Substitutions in an antibody Fv against a bacterial DUF7660 protein

The target is a bacterial DUF7660 domain-containing protein: MIPYDKEIKSKADFLTFLTLYNQDLKSCPEEWSNRDLPSFLDALKEWIEDMEQYYINTKQEVPLDISWKVLSDMLMAARVYE

The starting Fv, numbered sequentially along each chain, is: VH: QVQLQESGPGLVKPSETLSLTCTVSGGSVLRKRYSVGWIRQPPGKGLEWIGSINEYGYSKYNPSLKSRVTISVDTSKNQFSLKMNSMTAADTAVYYCARWELTVTITYGNTKISFIDYWGQGTLVTVSS VL: QSALTQPPSVSGAPGQRVAISCTGSSANIDRDYLVHWYQQLPRTAPKLLIYGASKRASGVPDRFSGSQSGTSASLVITGLQPEDEADYFCQSRDKIHRLAVFGTGTKVTVL

The predicted pose of the binder on its target:
């Protein structure tokens, strides 16, 4: 599983996240509903359309800009969003 | 095993907000590979999916209802809820809470099997002046 | 969102065979998105009958069977019994919006 601690604040934090993210696909493919590029990109688009509700549901501030943290949220959702 | 039970008012005035709660017993409200959510059935008519939410906090809503619906989870009470604003007579229906199981098979080109394994008993909500 | 189309009603005498069609399109029925069926007895909640096109839920008699081909699915009841009088709904997903979609429903009447 990806150790997603929600304290991704820098480019370096994000690159560490990406390393673990890429490894997760290889080691835990069953955790990914969207394993092909078309499904992944569709899920990414649909989640971005709906993303404000995620921050509300998880009691976070709705972001106004894309930070390293918000980018990681998008990637985490694209694996599984239906 | 798992049981779902709706609770909430049976009568709502036009333009007011419906609030329903579903209490889950025999299992956790949030669980990997499951979503929880709401379906409604107007009297004598078919089933309409309202929306769902999963263990990540990702929610989805019927586009025709999305602007006025919110589904939320309270893990401390093992419950999830429906809030629907601006009710009209057309919203009179039996409201069901439900749980979807999602299974994806890797062997057959990522076939997705997503079905409702548990339904609540349903609660009639009438929108009347 | 689009519904899956079912005949409004079918009927049969006890012991007969009835079939219920569930007609969709490539947007909501295919080999990657399988159809499920629910039985709704009068004044009760629906319950799962068939999932994954053809698998019976626990406790469902083998006189109920499901199949799927192309953009259509079918539920067949053989040896029709009075207790089978109910509404039957198919369900799949809308691939474009990735949402659950239900069929229009079929009332089965036992004569």
């Amino acid at each position: 599983m990806i150790p997603y601690d929600k304290e991704i604040k820098s480019k370096a934090d994000f690159l560490t996240f990406l390393t673990l993210y890429n490894q997760d696909l290889k080691s835990c493919p069953e955790e990914w509903s969207n394993r092909d590029l078309p499904s992944f990109l569709d899920a990414l688009k649909e989640w971005i359309e709906d993303m404000e509700q995620y921050y509300i549901n998880t009691k976070q501030e709705v972001p106004l800009d894309i930070s390293w943290k918000v980018l990681s949220d998008m990637l985490m959702a694209a694996r599984v969003y239906e | 095993q798992v049981q779902l039970q709706e609770s909430g008012p049976g009568l709502v005035k036009p333009s007011e907000t419906l609030s329903l709660t579903c209490t889950v017993s025999g299992g956790s409200v949030l669980r990997k590979r499951y979503s929880v959510g709401w379906i409604r059935q107007p009297p004598g008519k078919g089933l309409e999916w309202i929306g769902s939410i999963n263990e990540y906090g990702y929610s989805k809503y019927n586009p025709s209802l999305k602007s006025r619906v919110t589904i939320s989870v309270d893990t401390s009470k093992n419950q999830f809820s429906l809030k629907m604003n601006s009710m009209t007579a057309a919203d009179t229906a039996v409201y069901y809470c439900a749980r979807w199981e999602l299974t994806v098979t890797i062997t057959y080109g990522n076939t997705k099997i997503s079905f409702i394994d548990y339904w609540g008993q349903g609660t009639l909500v009438t929108v009347s002046s | 969102q689009s519904a899956l189309t079912q005949p409004p009603s079918v009927s049969g005498a006890p012991g007969q065979r009835v079939a219920i069609s569930c007609t969709g399109s490539s947007a909501n029925i295919d080999r990657d998105y399988l159809v499920h069926w629910y039985q709704q007895l009068p004044r009760t909640a629906p319950k799962l009958l068939i999932y994954g096109a053809s698998k019976r839920a626990s406790g469902v008699p083998d006189r109920f069977s499901g199949s799927q081909s192309g953009t259509s699915a079918s539920l067949v009841i053989t040896g029709l019994q009075p207790e089978d009088e109910a509404d039957y709904f198919c369900q799949s997903r809308d691939k474009i919006h990735r949402l659950a979609v239900f069929g229009t429903g079929t009332k089965v009447t036992v004569l």

All structures and outcomes here are computed predictions about the interface, not measurements.

If heavy-chain S59P is made in CDR-H2, does binding suffer? Prediction: yes, it does. The serine hydrogen-bonds to target N57. Proline gives up that bond, rests against target Q53 and Y54, and makes a backbone hydrogen bond to Y81. The missing hydroxyl or the stiffer backbone may cost more than these contacts return. The starting design remains the current lead.

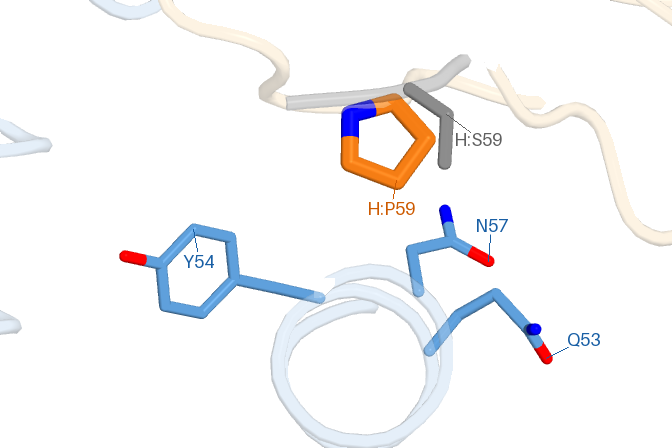
Heavy-chain S59P, with the old side chain in gray, the new one in orange, and target Q53, Y54 and N57 in blue. Only one of the repeated predictions is pictured each time, with dashes for its possible hydrogen bonds; the text goes by what most predictions agree on, which may be fewer bonds.

What happens to binding when CDR-H2 carries heavy-chain G57L? Prediction: it probably improves. Glycine offers only a backbone hydrogen bond to target N57. Leucine keeps it and adds a side chain that lies against target N57 and T58, plausibly covering surface that glycine leaves bare. This variant becomes the current lead.

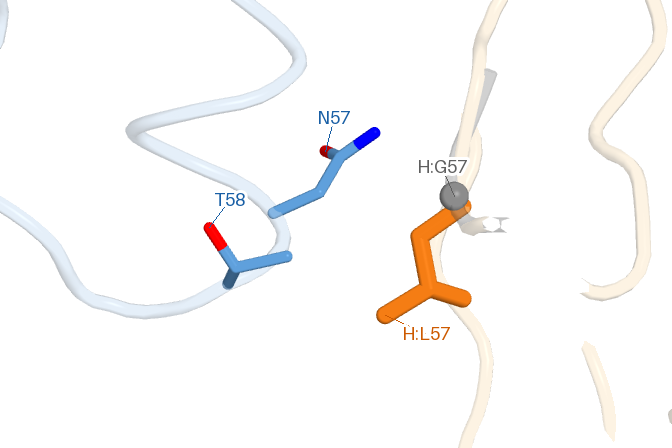
Heavy-chain G57L beside target N57 and T58.

Would heavy-chain I116F make the binder better? Prediction: probably not; it looks unchanged. Neither residue at this CDR-H3 position makes lasting contact with the target, so the ring seems to have little to offer. Elsewhere, heavy-chain K32 settles against target E31 without evident benefit. The substitution is not kept.

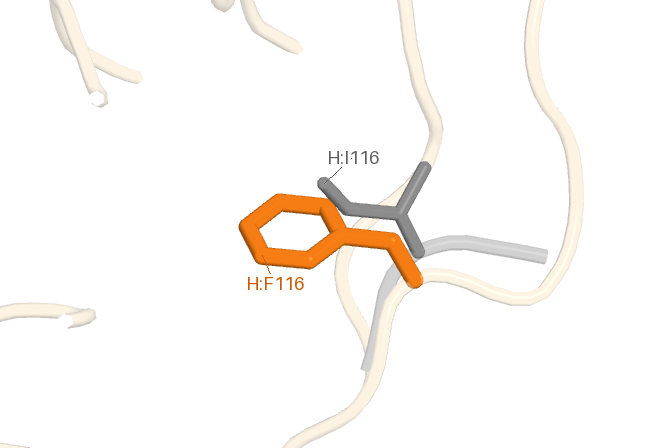
Heavy-chain I116F, with no target residue near enough to draw.

So if we introduce heavy-chain K32E, Y56S, Y58M and K60T, does binding go down? Prediction: yes, it drops sharply. In CDR-H1, K32E replaces a salt bridge to target E31 with two neighbouring negative charges. In CDR-H2, serine loses the packing of heavy-chain Y56 against target V80. Methionine still meets target Y54, A77 and Y81 but not W47 or V80, and threonine holds target E82 but releases Y81. Charge repulsion and thinner packing may both contribute, and we cannot separate them. The current lead stays.

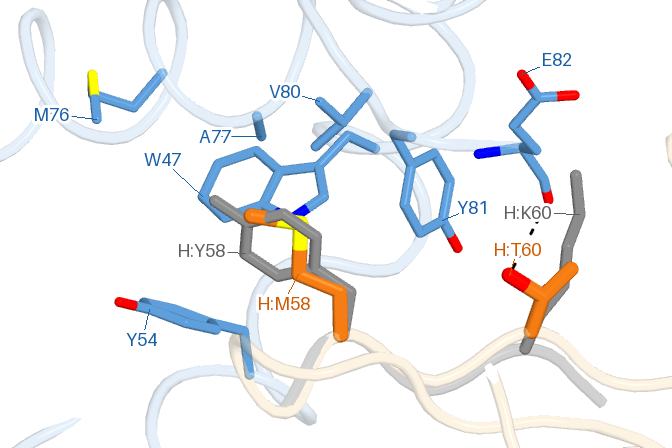
Heavy-chain Y58M and K60T among target W47, Y54, A77, V80, Y81 and E82.

Imagine a variant that differs from the current lead only by heavy-chain Y58D and S59K. How would its affinity compare? Prediction: much lower. In the current lead, heavy-chain Y58 nestles among target W47, Y54, A77, V80 and Y81, while heavy-chain S59 hydrogen-bonds to target N57 and Y81. The variant cannot be placed reliably on the target, so its contacts are unknown. A short, charged aspartate would presumably suit that hydrophobic patch poorly. Neither substitution is retained.

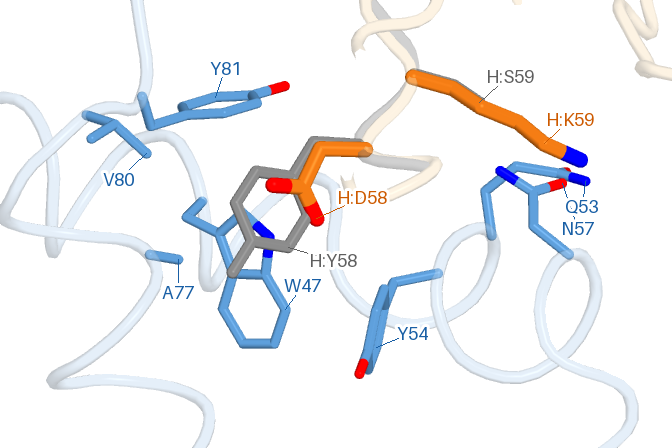
Heavy-chain Y58D and S59K laid onto the earlier design's pose, near target W47, Y54, N57, V80 and Y81.

If light-chain I96S and R98G are made in CDR-L3, does binding suffer? Prediction: no, it holds about steady. The isoleucine has no stable contact, and serine only grazes target E46. The arginine lies against target E46 and E82 and hydrogen-bonds to the backbone of Y81, whereas glycine merely brushes the two glutamates. Heavy-chain K112 also loses its salt bridge to target E82. The contacts do not explain why these losses are tolerated. We keep the current lead.

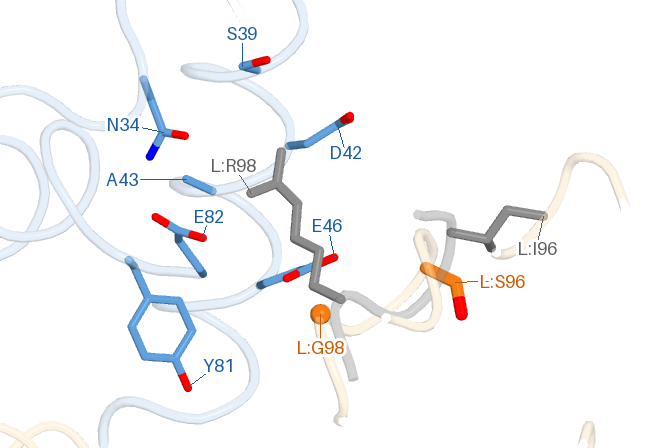
Light-chain R98G and I96S near target E46, Y81 and E82.

What happens to binding with heavy-chain Y56R, L57S, S59D and V104T? Prediction: it probably deteriorates badly. The original CDR-H2 residues engage target V80, N57, T58 and Y81, and the CDR-H3 valine touches target S33. No dependable pose emerges for the variant. Exchanging packing side chains for charged or polar ones may undermine CDR-H2, but no single substitution can be blamed. All are discarded.

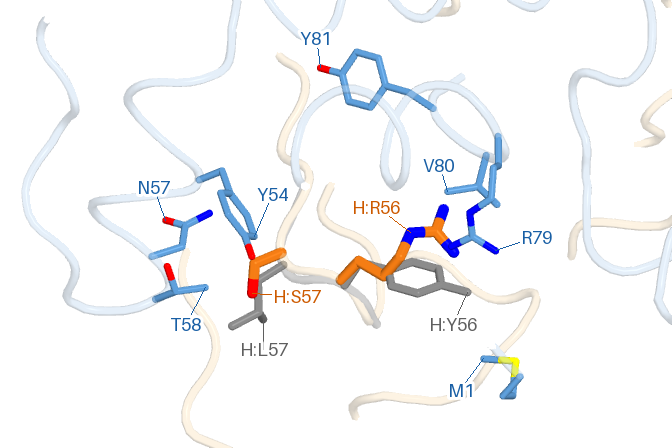
Heavy-chain Y56R and L57S superimposed on the earlier design's pose, near target N57, T58 and V80.

Would heavy-chain Y58F, Y61D and N110G, with light-chain R93G, make the binder better? Prediction: probably not; it looks far worse. Phenylalanine preserves most of the tyrosine's packing, missing target V80. The other new residues disengage: heavy-chain position 61 leaves target Q53, heavy-chain position 110 loses its hydrogen bond to target D36, and light-chain position 93 loses its salt bridge to target E82. Heavy-chain V104 and K112 shed contacts too. With losses so widespread, we cannot tell whether the tyrosine hydroxyl matters. The current lead stands.

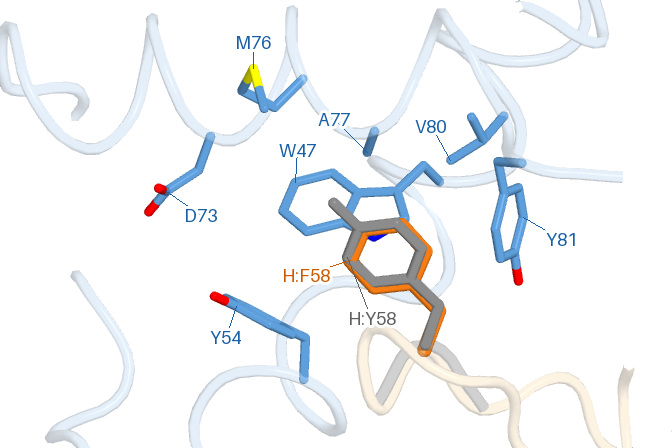
Heavy-chain Y58F among target W47, Y54, A77, V80 and Y81.

So if we introduce heavy-chain L57T and V104I, does binding go down? Prediction: yes, it drops. Threonine keeps the backbone hydrogen bond to target N57 but loses leucine's packing against N57 and T58. Isoleucine touches target S33 just as valine does. The lost packing is the likelier cause, consistent with leucine's advantage over glycine, although this pair does not isolate it. Leucine and valine stay.

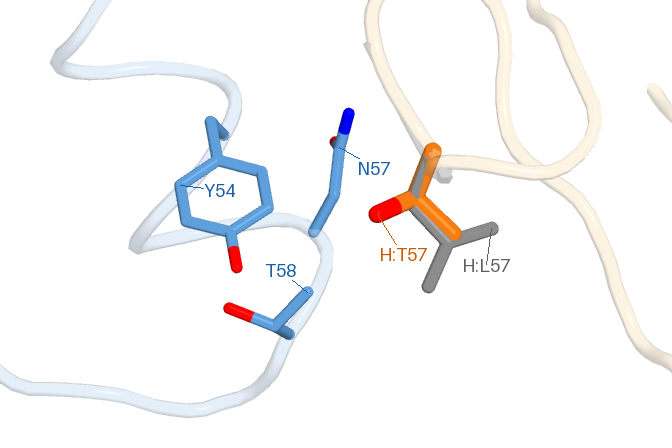
Heavy-chain L57T beside target Y54, N57 and T58.

Imagine the current lead with heavy-chain R33P, I53R, I106K and N110D. How would its affinity compare? Prediction: far lower. Heavy-chain R33 only skims target E30 and E31, and heavy-chain I53 hardly reaches target N57. In CDR-H3, I106 leans on target R35 and N110 hydrogen-bonds to target D36. The variant's placement is too uncertain to read contacts from. Lysine near R35 and aspartate near D36 could each meet a like charge, and proline could distort CDR-H1, but these are conjectures. Nothing carries forward.

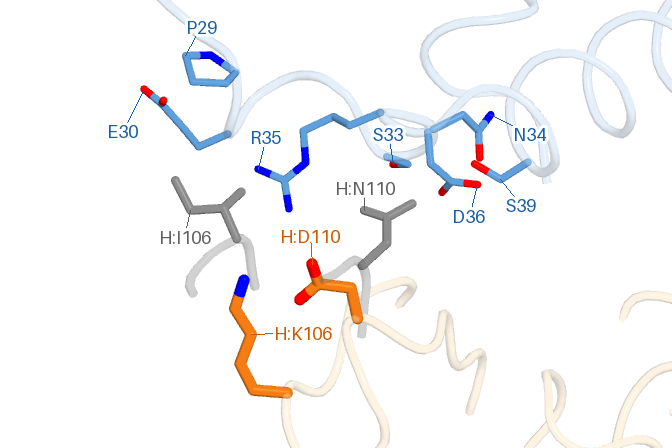
Heavy-chain N110D and I106K near target S33, N34, R35 and D36.

If heavy-chain R33E, Y56Q and S59L are made along with light-chain R98N, does binding suffer? Prediction: yes, severely. The new glutamate and asparagine make no stable contact, and glutamine gives up target V80 for a faint touch on Y54. Leucine meets target Q53 and keeps the backbone bond to Y81, but lacks serine's hydrogen bond to N57. Heavy-chain L57 also loses its bond to target N57, so a loosened CDR-H2 may be part of the cause. The current lead is unchanged.

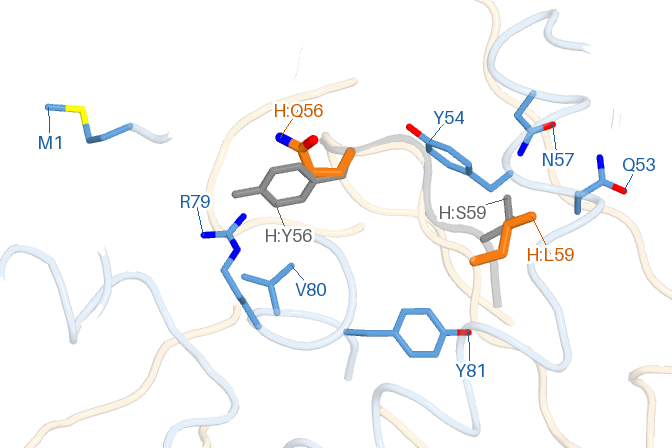
Heavy-chain S59L and Y56Q near target Q53, Y54, N57, V80 and Y81.

What happens to binding when CDR-H3 carries heavy-chain N110Q? Prediction: it probably stays level. Both amides hydrogen-bond to target D36, and the longer glutamine also rests against target R35. That extra contact apparently adds too little to matter here, and the variant is not adopted.

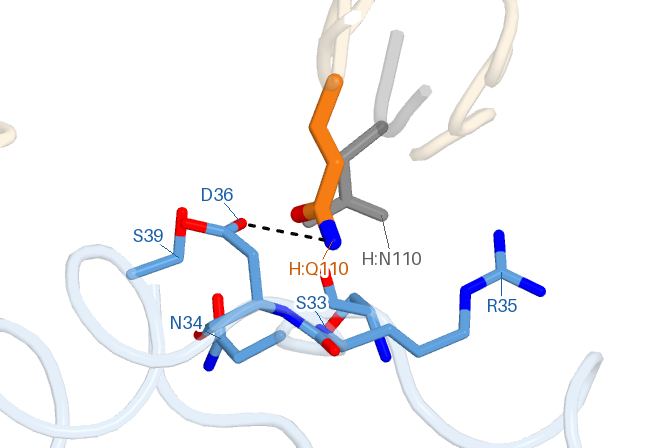
Heavy-chain N110Q beside target N34, R35 and D36.

Would heavy-chain E55Y and I106Y make the binder better? Prediction: probably, yes. Heavy-chain position 55, in CDR-H2, has no lasting contact before or after. In CDR-H3, Y106 keeps isoleucine's packing against target R35 and adds hydrogen bonds to the backbone of target W32 and S33. A ring tipped with a hydroxyl seems well suited to this polar loop, although removing a negative charge at position 55 could also help against an acidic target. Heavy-chain L57 loses its packing against target N57, yet the variant becomes the current lead, with both substitutions.

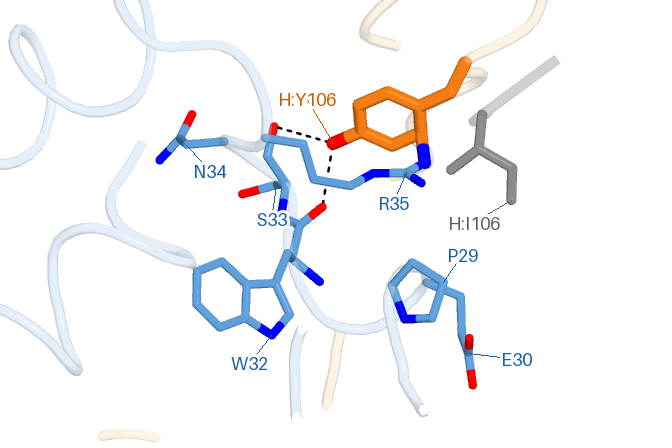
Heavy-chain I106Y beside target W32, S33 and R35.

So if we introduce heavy-chain R33N, Y58I and Y106Q with light-chain R98Y, does binding go down? Prediction: yes, steeply. Asparagine loses a hydrogen bond to the backbone of target E30, glutamine leaves the target's W32 to R35 loop, and the light-chain tyrosine loses arginine's contacts, including a salt bridge to target E82. The pose shifts, with heavy-chain I58 meeting target D50 and Q53 in place of A77 and V80, and heavy-chain K32 approaching the like charge of target R79. Removing several anchors together probably lets the binder slide. We keep the current lead.

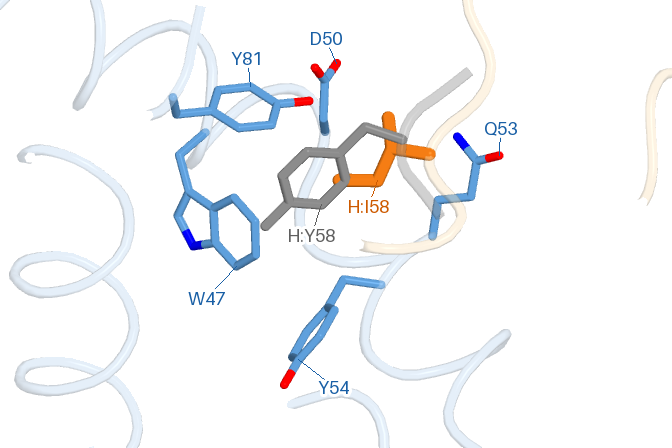
Heavy-chain Y58I, with the old binder laid onto the new pose, among target W47, D50, Q53, Y54 and Y81.

Imagine the current lead with heavy-chain Y108G, N110Q and S114N plus light-chain D32K. How would its affinity compare? Prediction: higher. Heavy-chain positions 108 and 114 make no stable contact in either form. Heavy-chain Q110 goes beyond asparagine's bond to target D36, hydrogen-bonding to the backbone of S33, R35 and D36 and lying along N34 to D36. In CDR-L1, lysine replaces an unengaged aspartate, forming a salt bridge to target D42 and a hydrogen bond to S39. Heavy-chain Y106 gains a hydrogen bond to target R35, and light-chain R93 a salt bridge to target E46.

Since N110Q alone leaves an earlier lead level, the gain may come from the lysine, or from changed neighbours letting glutamine sit closer. All four substitutions are kept.

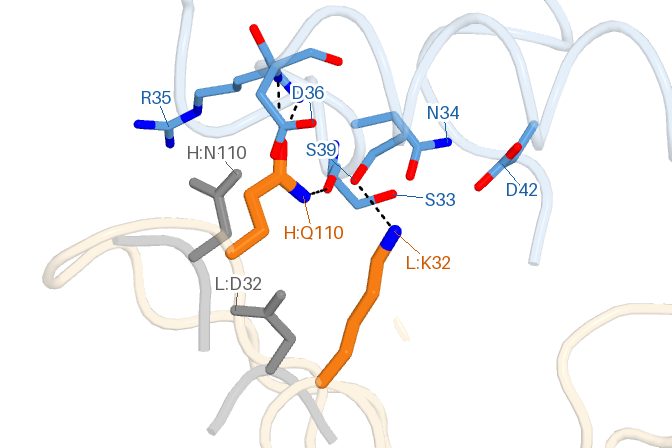
Heavy-chain N110Q and light-chain D32K near target S33, N34, R35, D36, S39 and D42.

This variant is the best overall and is predicted to be far better than the start, with a confidently modelled interface. It carries heavy-chain E55Y, G57L, I106Y, Y108G, N110Q and S114N, and light-chain D32K.

Its sequence is: VH: QVQLQESGPGLVKPSETLSLTCTVSGGSVLRKRYSVGWIRQPPGKGLEWIGSINYYLYSKYNPSLKSRVTISVDTSKNQFSLKMNSMTAADTAVYYCARWELTVTYTGGQTKINFIDYWGQGTLVTVSS VL: QSALTQPPSVSGAPGQRVAISCTGSSANIDRKYLVHWYQQLPRTAPKLLIYGASKRASGVPDRFSGSQSGTSASLVITGLQPEDEADYFCQSRDKIHRLAVFGTGTKVTVL

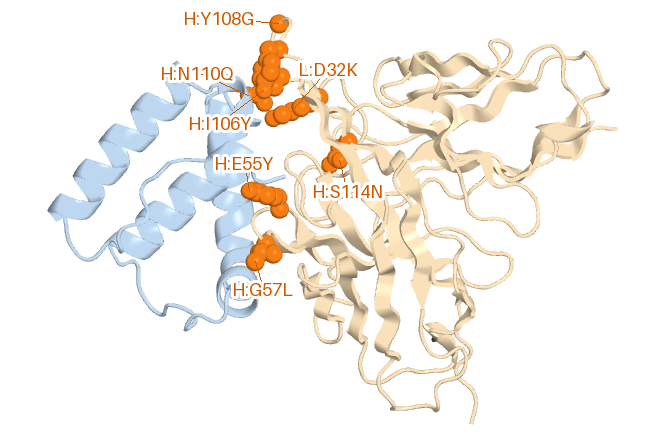
The whole final complex, with the target in pale blue, the binder in pale orange, and side chains that differ from the start as orange spheres.

What, then, does this target want from a binder? The predictions favor a CDR-H2 that covers its hydrophobic patch, with aromatic heavy-chain Y58 among target W47, Y54, A77, V80 and Y81, and heavy-chain Y56 against V80. Beside these, they favor leucine at heavy-chain 57, reaching target T58, and serine at heavy-chain 59, hydrogen-bonding to target N57. Those two preferences have support from single substitutions, while the others rest on grouped changes and modelled contacts.

Along the target's W32 to D36 loop, the predictions favor side chains that both pack and hydrogen-bond, as heavy-chain Y106 and Q110 do. Opposite its acidic residues they favor positive charge: heavy-chain K32, K60, K66 and K112 pair with target E31, E46, D50 and E82 respectively, light-chain K32 with target D42, and light-chain R93 with target E46 and E82. Not every such contact appears essential, since a variant with glycine at light-chain 98 holds level.

The predictions disfavor proline at heavy-chain 59, and combinations that strip the CDR-H2 aromatics, put a small polar residue at heavy-chain 57, bring like charges together or remove several anchors at once.